The target is arsenate reductase from Pseudomonadota.

Target sequence: MFTIYHNPRCSKSRQTLALLEEQAQKVNKDIAIVEYLKTPLSHDDIRQLLVQLDCSALNMMRVKETEFSEQNLKGANEEVLIDAMANTPKLVERPIVTNGSKAIIGRPPENVLEFF

Starting nanobody (VHH) sequence: QVQLVESGGGLVQPGGSLRLSCAASGFTYEFGGIYAMGWFRQAPGQGLEAVAAISERGRRTYYADSVKGRFTISRDNSKNTLYLQMNSLRAEDTAVYYCAAKRVTPSMNSRFYDYWGQGTLVTVSS

The predicted pose of the binder on its target:
Amino acid sequence: MFTIYHNPRCSKSRQTLALLEEQAQKVNKDIAIVEYLKTPLSHDDIRQLLVQLDCSALNMMRVKETEFSEQNLKGANEEVLIDAMANTPKLVERPIVTNGSKAIIGRPPENVLEFF
Amino acid sequence: QVQLVESGGGLVQPGGSLRLSCAASGFTYEFGGIYAMGWFRQAPGQGLEAVAAISERGRRTYYADSVKGRFTISRDNSKNTLYLQMNSLRAEDTAVYYCAAKRVTPSMNSRFYDYWGQGTLVTVSS
Repeated sequence: MFTIYHNPRCSKSRQTLALLEEQAQKVNKDIAIVEYLKTPLSHDDIRQLLVQLDCSALNMMRVKETEFSEQNLKGANEEVLIDAMANTPKLVERPIVTNGSKAIIGRPPENVLEFF
Repeated sequence: QVQLVESGGGLVQPGGSLRLSCAASGFTYEFGGIYAMGWFRQAPGQGLEAVAAISERGRRTYYADSVKGRFTISRDNSKNTLYLQMNSLRAEDTAVYYCAAKRVTPSMNSRFYDYWGQGTLVTVSS
């Protein structure tokens, strides 16, 4: 089972979903689509994704967004960054795809092929 | 401006060992100074081949089948340095070895890497 944290207004998110659907169908795997801007990630969801991505909170974030600079997040510690993503969902980089143990960011969208 | 500089290449006999290093510098705040990284190689007259890749925190590693059990990728994030320990070297390991970096997700596909070093030559010969 795959989960994609999806923004339908983002071209790379749409392209990643299309690739995931194509490949998951071939191996008979279901896909859960989560629109994280409507159903925000909890702190615990973010911590789980960081483990699955094997990356720092900063590398899971959209650092060029106005909200990043407005919240003075440059140089902030891990817990401050996690809190910012939970409270400001648009700071989360998209799309994120997980199989429950490993995750990728679909930038470029072809990163999703690492599951197959 | 990110810079990757390889070192440790040279001439070695078959069955020998080398340790390659890649010093990373110039990271901006938006990358936290640490990337997913990989080693790639290009033998004379051949295309670029993935050798190994490693996640940002080093908890996931990937290897080409041709090097599994002989090569070990590792990193020291306190020194911003990537390593490739190459044991039981063979003539077919002769190549220019490149260090590469990308945001977050390690890959065994060279097209997904944003930053590249200049390469270090490894020659395995009697």

All structures and outcomes described here are computed predictions, and none has been tested by experiment.

## Variant 1: Y62F

The binder's Tyr62, in CDR2 (numbering is sequential along each chain), hydrogen-bonds to the target's Lys102. Y62F keeps the ring and removes its hydroxyl. The mutation is computed to be unfavorable, and the variant cannot be placed on the target with confidence. Since only the hydroxyl differs, its hydrogen bond probably helps to position the starting design.

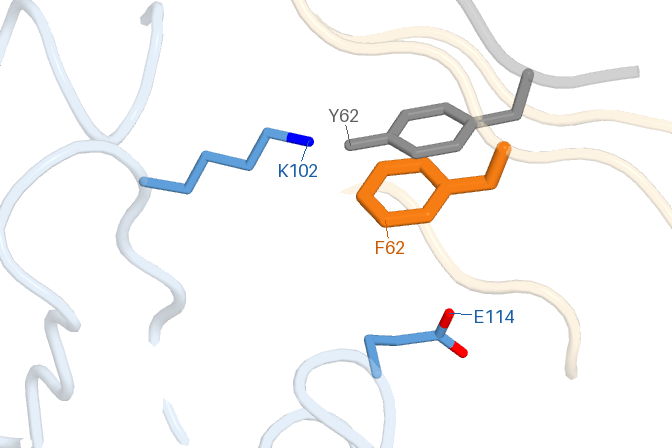
Y62F beside target Lys102 and Glu114, with the old side chain in gray, the new one in orange and target residues in blue. Here and below, any dashes link polar atoms that lie close in one sampled model; only those that persist from model to model count as bonds in the text.

## Variant 2: I34Q and P106K

I34Q alters a CDR1 residue whose backbone hydrogen-bonds to target Asn59, while P106K replaces a CDR3 proline that grazes target Glu114. Together they are computed to be unfavorable, and no reliable complex emerges. Either original residue may support the shape of its loop, but their effects cannot be separated.

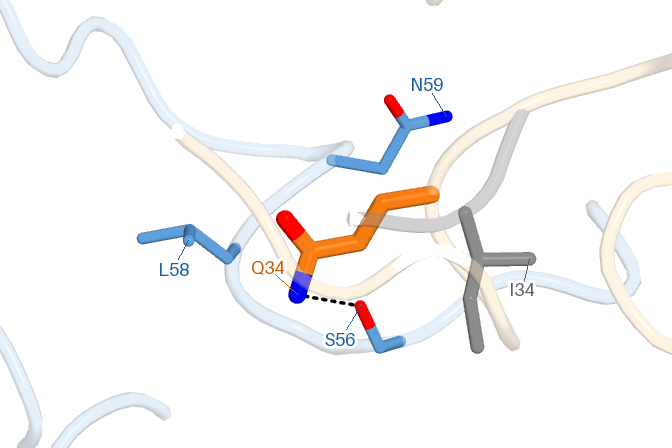
I34Q with target Ser56, Leu58 and Asn59.

## Variant 3: K102H

The binder's own Lys102, in CDR3, makes only glancing contact with target Asn111. Replacing it with the shorter, mostly uncharged histidine is computed to be unfavorable. The binding geometry becomes uncertain, which so slight a contact does not explain.

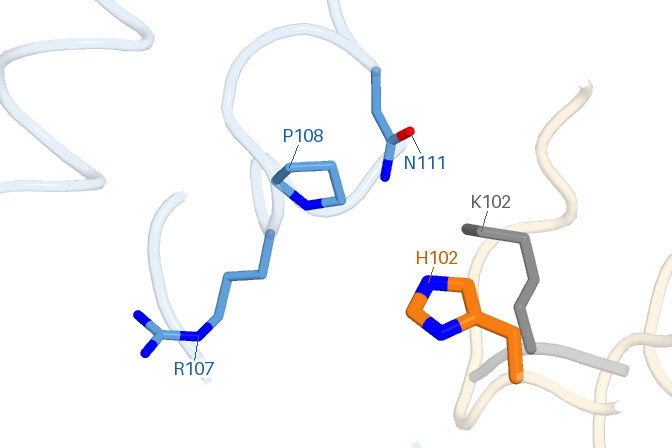
K102H near target Arg107, Pro108 and Asn111.

## Variant 4: M108R

M108R puts a positive charge on a CDR3 residue that just brushes target Glu114. The computed effect is about neutral, and the mutation is not kept. Arg108 forms a salt bridge with Glu114 and also hydrogen-bonds to it through its own backbone. Elsewhere, binder Glu30 gains a salt bridge to target Lys64, and CDR2 trades some contacts for others. The gains may be offset by those losses, or by the cost of drawing charges out of water.

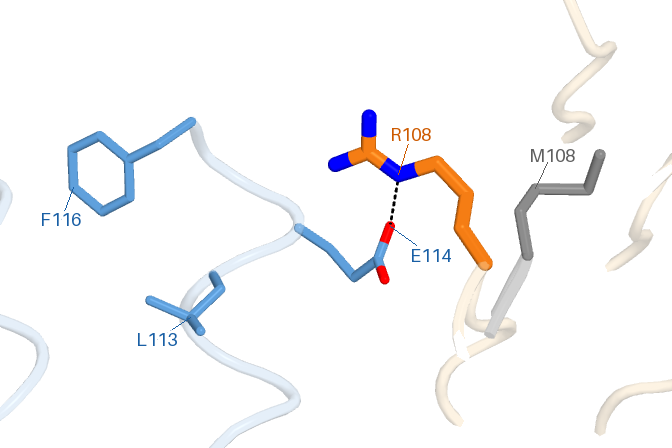
M108R alongside target Leu113, Glu114 and Phe116.

## Variant 5: E56Y and G58R

E56Y and G58R both add bulk to CDR2. Binder Glu56 lies against target Cys55 and Ser56 and hydrogen-bonds to Asn59 and to the side chain and backbone of Ser56. Binder Gly58 scarcely reaches target Asp54. The pair is computed to be strongly unfavorable, leaving no well-defined complex. Tyrosine probably cannot reproduce the carboxylate's bonds, and losing glycine may strain the turn, though neither effect is isolated here.

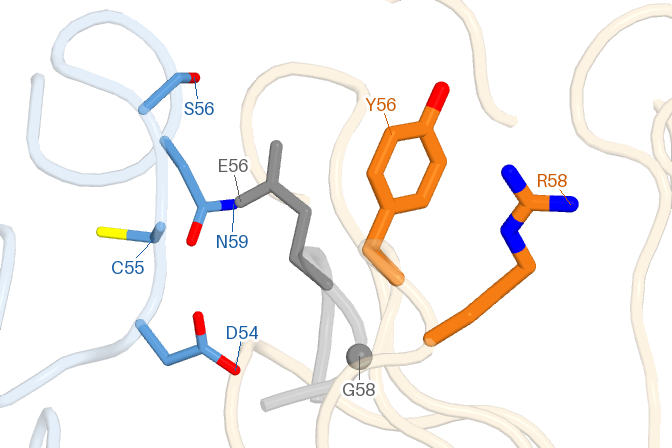
E56Y and G58R with target Asp54, Cys55, Ser56 and Asn59.

## Variant 6: E56L

E56L changes only the glutamate that bonds to target Ser56 and Asn59, substituting a nonpolar side chain of similar size. This is computed to be unfavorable, with no dependable placement of the binder. Neither leucine nor tyrosine offers a carboxylate, which suggests that this polar patch needs its hydrogen-bond acceptors more than simple packing.

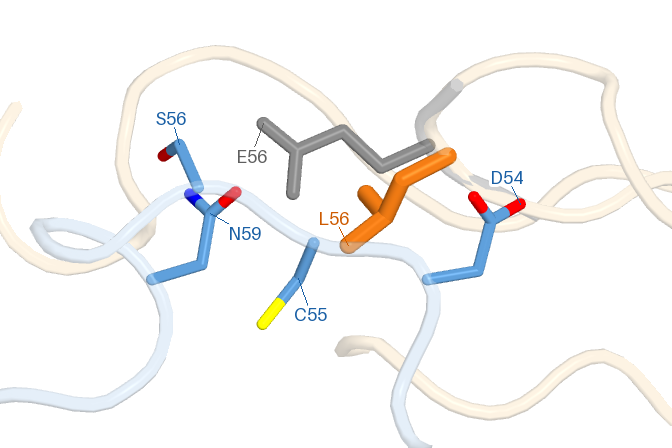
E56L facing target Asp54, Cys55, Ser56 and Asn59.

## Variant 7: V104M and F112I

In CDR3, V104M lengthens a side chain that rests against target Leu53, Cys55, Asn59 and Ile105. F112I removes a ring that lies on target Pro108 and Glu110. The combination is computed to be unfavorable, and its orientation on the target is unresolved. Aromatic rings often stack well on proline, so losing Phe112 is a plausible cause, but the methionine could equally be responsible.

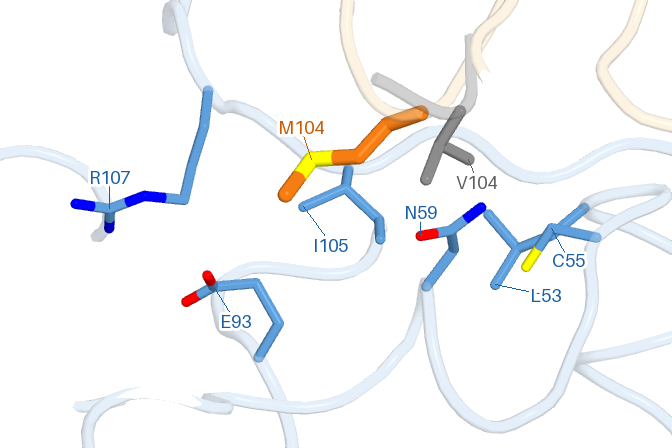
V104M among target Leu53, Cys55, Asn59, Glu93, Ile105 and Arg107.

## Variant 8: R60I

Arg60 in CDR2 hydrogen-bonds to the backbone of target Gln52 and Ser101 and lies against target Gln52 and Lys102. R60I, which makes it shorter and nonpolar, is computed to be favorable, and this variant replaces the start as the best design so far.

Ile60 packs against target Asp54. The backbones of binder Arg57 and Gly58 now bond to that aspartate, although Arg57 loses its bond to the backbone of target Cys55. The backbone of binder Met108 also gains a bond to target Glu114. Similar backbone bonds appear with the neutral M108R, so the benefit may owe more to the new packing, or to removing a positive charge beside target Lys102.

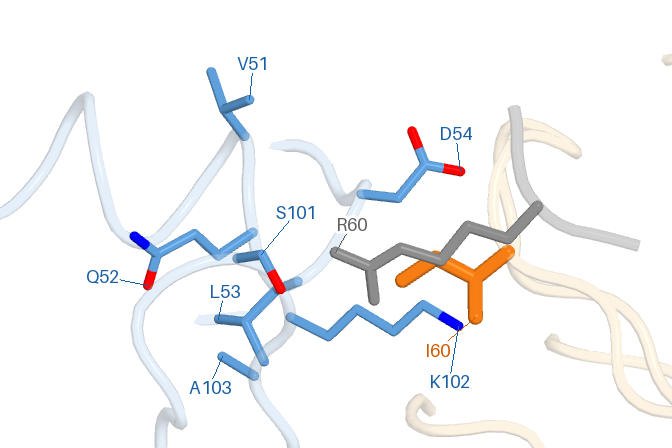
R60I with target residues including Gln52, Asp54, Ser101 and Lys102.

## Variant 9: G33P

Gly33 in CDR1 has no persistent contact with the target. G33P, added to the R60I design, exchanges the most flexible residue for the most constrained. It is computed to make little difference and is set aside. Proline also makes no lasting contact, and the loop seems to tolerate it.

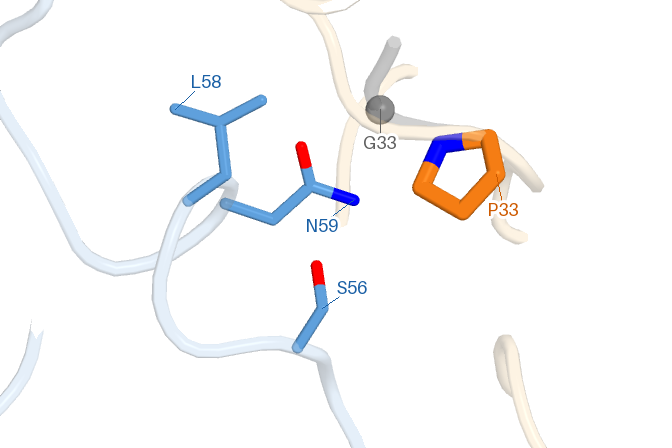
G33P shown with target Ser56, Leu58 and Asn59.

## Variant 10: M108N

Binder Met108 now hydrogen-bonds through its backbone to target Glu114. M108N gives it a short, polar side chain. The change is computed to be strongly unfavorable, and no trustworthy binding arrangement is found. Asparagine could in principle make the same backbone bond, so that contact does not explain the loss. Arginine's tolerance in the starting design hints that a long, flexible side chain matters.

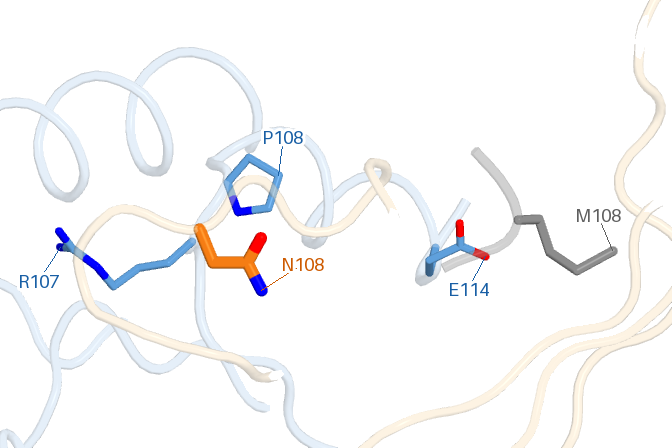
M108N, with the variant overlaid on the earlier design's pose, near target Arg107, Pro108 and Glu114.

## Variant 11: V104Y

In the best design so far, binder Val104 touches target Asn59 and Ile105. V104Y introduces a large ring with a polar tip. Computed to be favorable, the mutation is carried forward with R60I.

Tyr104 packs against target Glu93, Ile105 and Arg107 and hydrogen-bonds to Glu93. Binder Ile60 also gains contact with target Lys102, while binder Thr105 loses its packing against target Asn111. Tyrosine probably suits this mixed surface because its ring covers nonpolar atoms while its hydroxyl reaches a carboxylate, a combination that neither valine nor methionine provides.

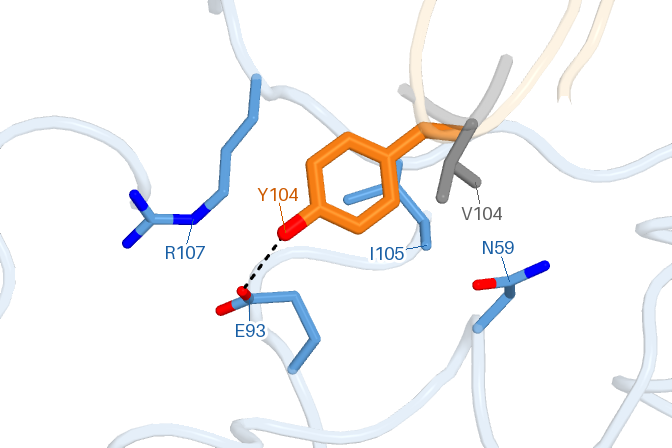
V104Y beside target Asn59, Glu93, Ile105 and Arg107.

## Variant 12: S55Y and R103Y

S55Y replaces a CDR2 serine that touches and hydrogen-bonds to target Asp54. R103Y replaces a CDR3 arginine that bonds to the backbone of target Met61. The two together are computed to be strongly favorable, and both are kept.

Tyr55 lies against target Leu53 and Asp54 and hydrogen-bonds to the backbone of target Ala103, whereas Tyr103 has no stable target contact. New hydrogen bonds join the binder's Ile60 backbone to target Asp54 and binder Thr105 to target Asn111, and binder Tyr62 meets target Glu114. The backbone of binder Arg57 loses a bond to Asp54. The contacts point toward Tyr55 as a contributor, but neither mutation is tested alone, and Tyr103 could act through loop shape.

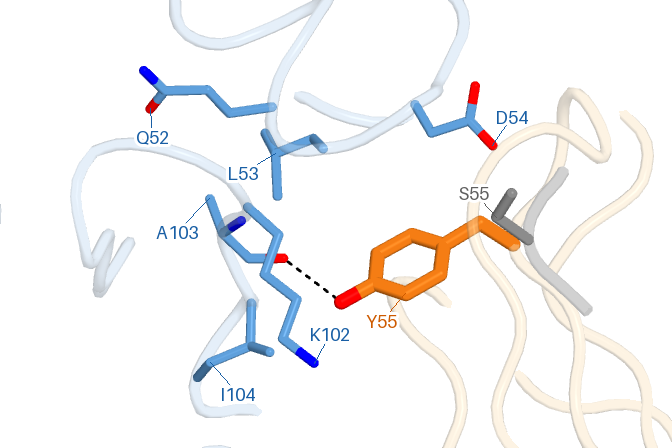
S55Y with target residues including Leu53, Asp54 and Ala103.

## Variant 13: T105D

Thr105 in CDR3 sits against target Ile104 and hydrogen-bonds to target Asn111 and the backbone of target Ile105. T105D places a negative charge here and is computed to be strongly unfavorable.

Asp105 holds no steady contact, and the binder shifts. Its Tyr55 leaves target Leu53 and Ala103 and bonds to Glu114, and its Glu56 stops packing against target Asn59. New CDR1 contacts with target Cys55 and Lys74 apparently do not compensate. A carboxylate is probably costly to bury against this nonpolar strand, and it cannot donate a hydrogen bond as threonine can.

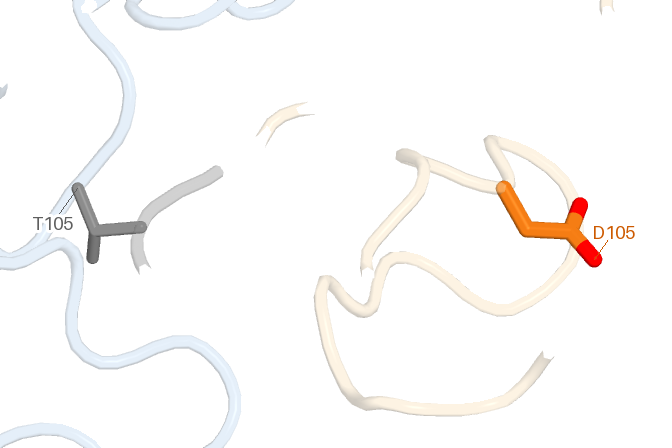
T105D, with the old binder overlaid on the new pose and no target residue near enough to draw.

## Variant 14: R111Y

Arg111 in CDR3 makes only marginal contact with target Glu110. R111Y exchanges its charge for an aromatic ring. The result is computed to be strongly unfavorable, and the binder's position is no longer well determined. Direct contacts do not account for so large an effect; attraction to the acidic residues nearby, or support of the loop, may be involved.

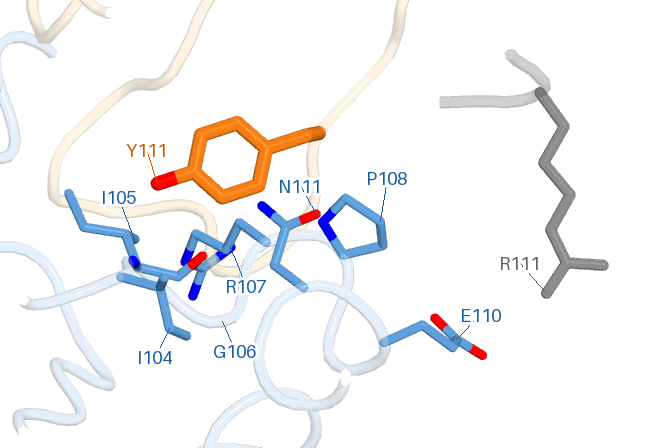
R111Y, with the variant overlaid on the earlier design's pose, near target residues including Pro108, Glu110 and Asn111.

## Variant 15: Y104I

Binder Tyr104 hydrogen-bonds to target Glu93 and packs against Glu93, Ile105 and Arg107. Y104I returns the position to a branched aliphatic residue, a change computed to be strongly unfavorable. The isoleucine touches only target Ile105, and binder Glu56 loses its packing against target Asn59. This supports the inference that the site rewards tyrosine's reach and hydroxyl over hydrophobicity alone.

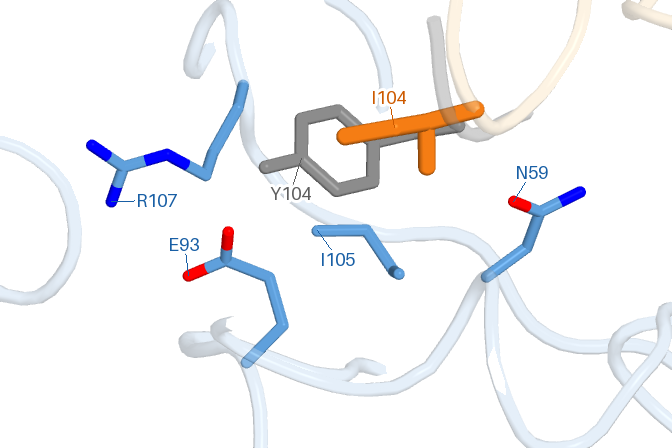
Y104I with target Asn59, Glu93, Ile105 and Arg107.

## The best design and what the target favors

The best design overall is variant 12, carrying S55Y, R60I, R103Y and V104Y. It is computed to be far more favorable than the start, and its interface is predicted with confidence.

Final sequence: QVQLVESGGGLVQPGGSLRLSCAASGFTYEFGGIYAMGWFRQAPGQGLEAVAAIYERGRITYYADSVKGRFTISRDNSKNTLYLQMNSLRAEDTAVYYCAAKYYTPSMNSRFYDYWGQGTLVTVSS

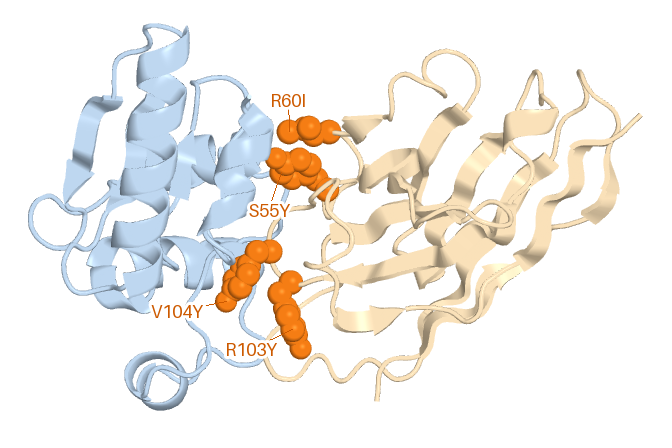
The whole final complex, with the target in pale blue, the binder in pale orange and side chains that differ from the start as orange spheres.

The predictions favor an interface carried mainly by CDR2 and CDR3. CDR2 surrounds target Asp54 with backbone hydrogen bonds, and its Arg57 forms a salt bridge with target Glu78. This loop does best with a carboxylate at position 56 for target Ser56 and Asn59, nonpolar isoleucine in place of arginine at 60, and a hydroxyl-bearing ring at 62. Tyrosine at 55 is favored in combination with tyrosine at 103.

In CDR3, the predictions favor tyrosine at 104 to span target Ile105 and Glu93, and a small, neutral hydrogen-bonding residue, threonine, at 105. Binder Ser107 and the backbone of Met108 engage target Glu114, while binder Phe112 covers target Pro108 and Glu110.

The changes to avoid are removing the binder's carboxylate at 56, adding one at 105, using a short aliphatic residue at 104 and placing asparagine at 108. Binder Lys102 and Arg111 are also best retained: both have little contact with the target, yet the replacement tried at each is computed to be unfavorable, strongly so at 111.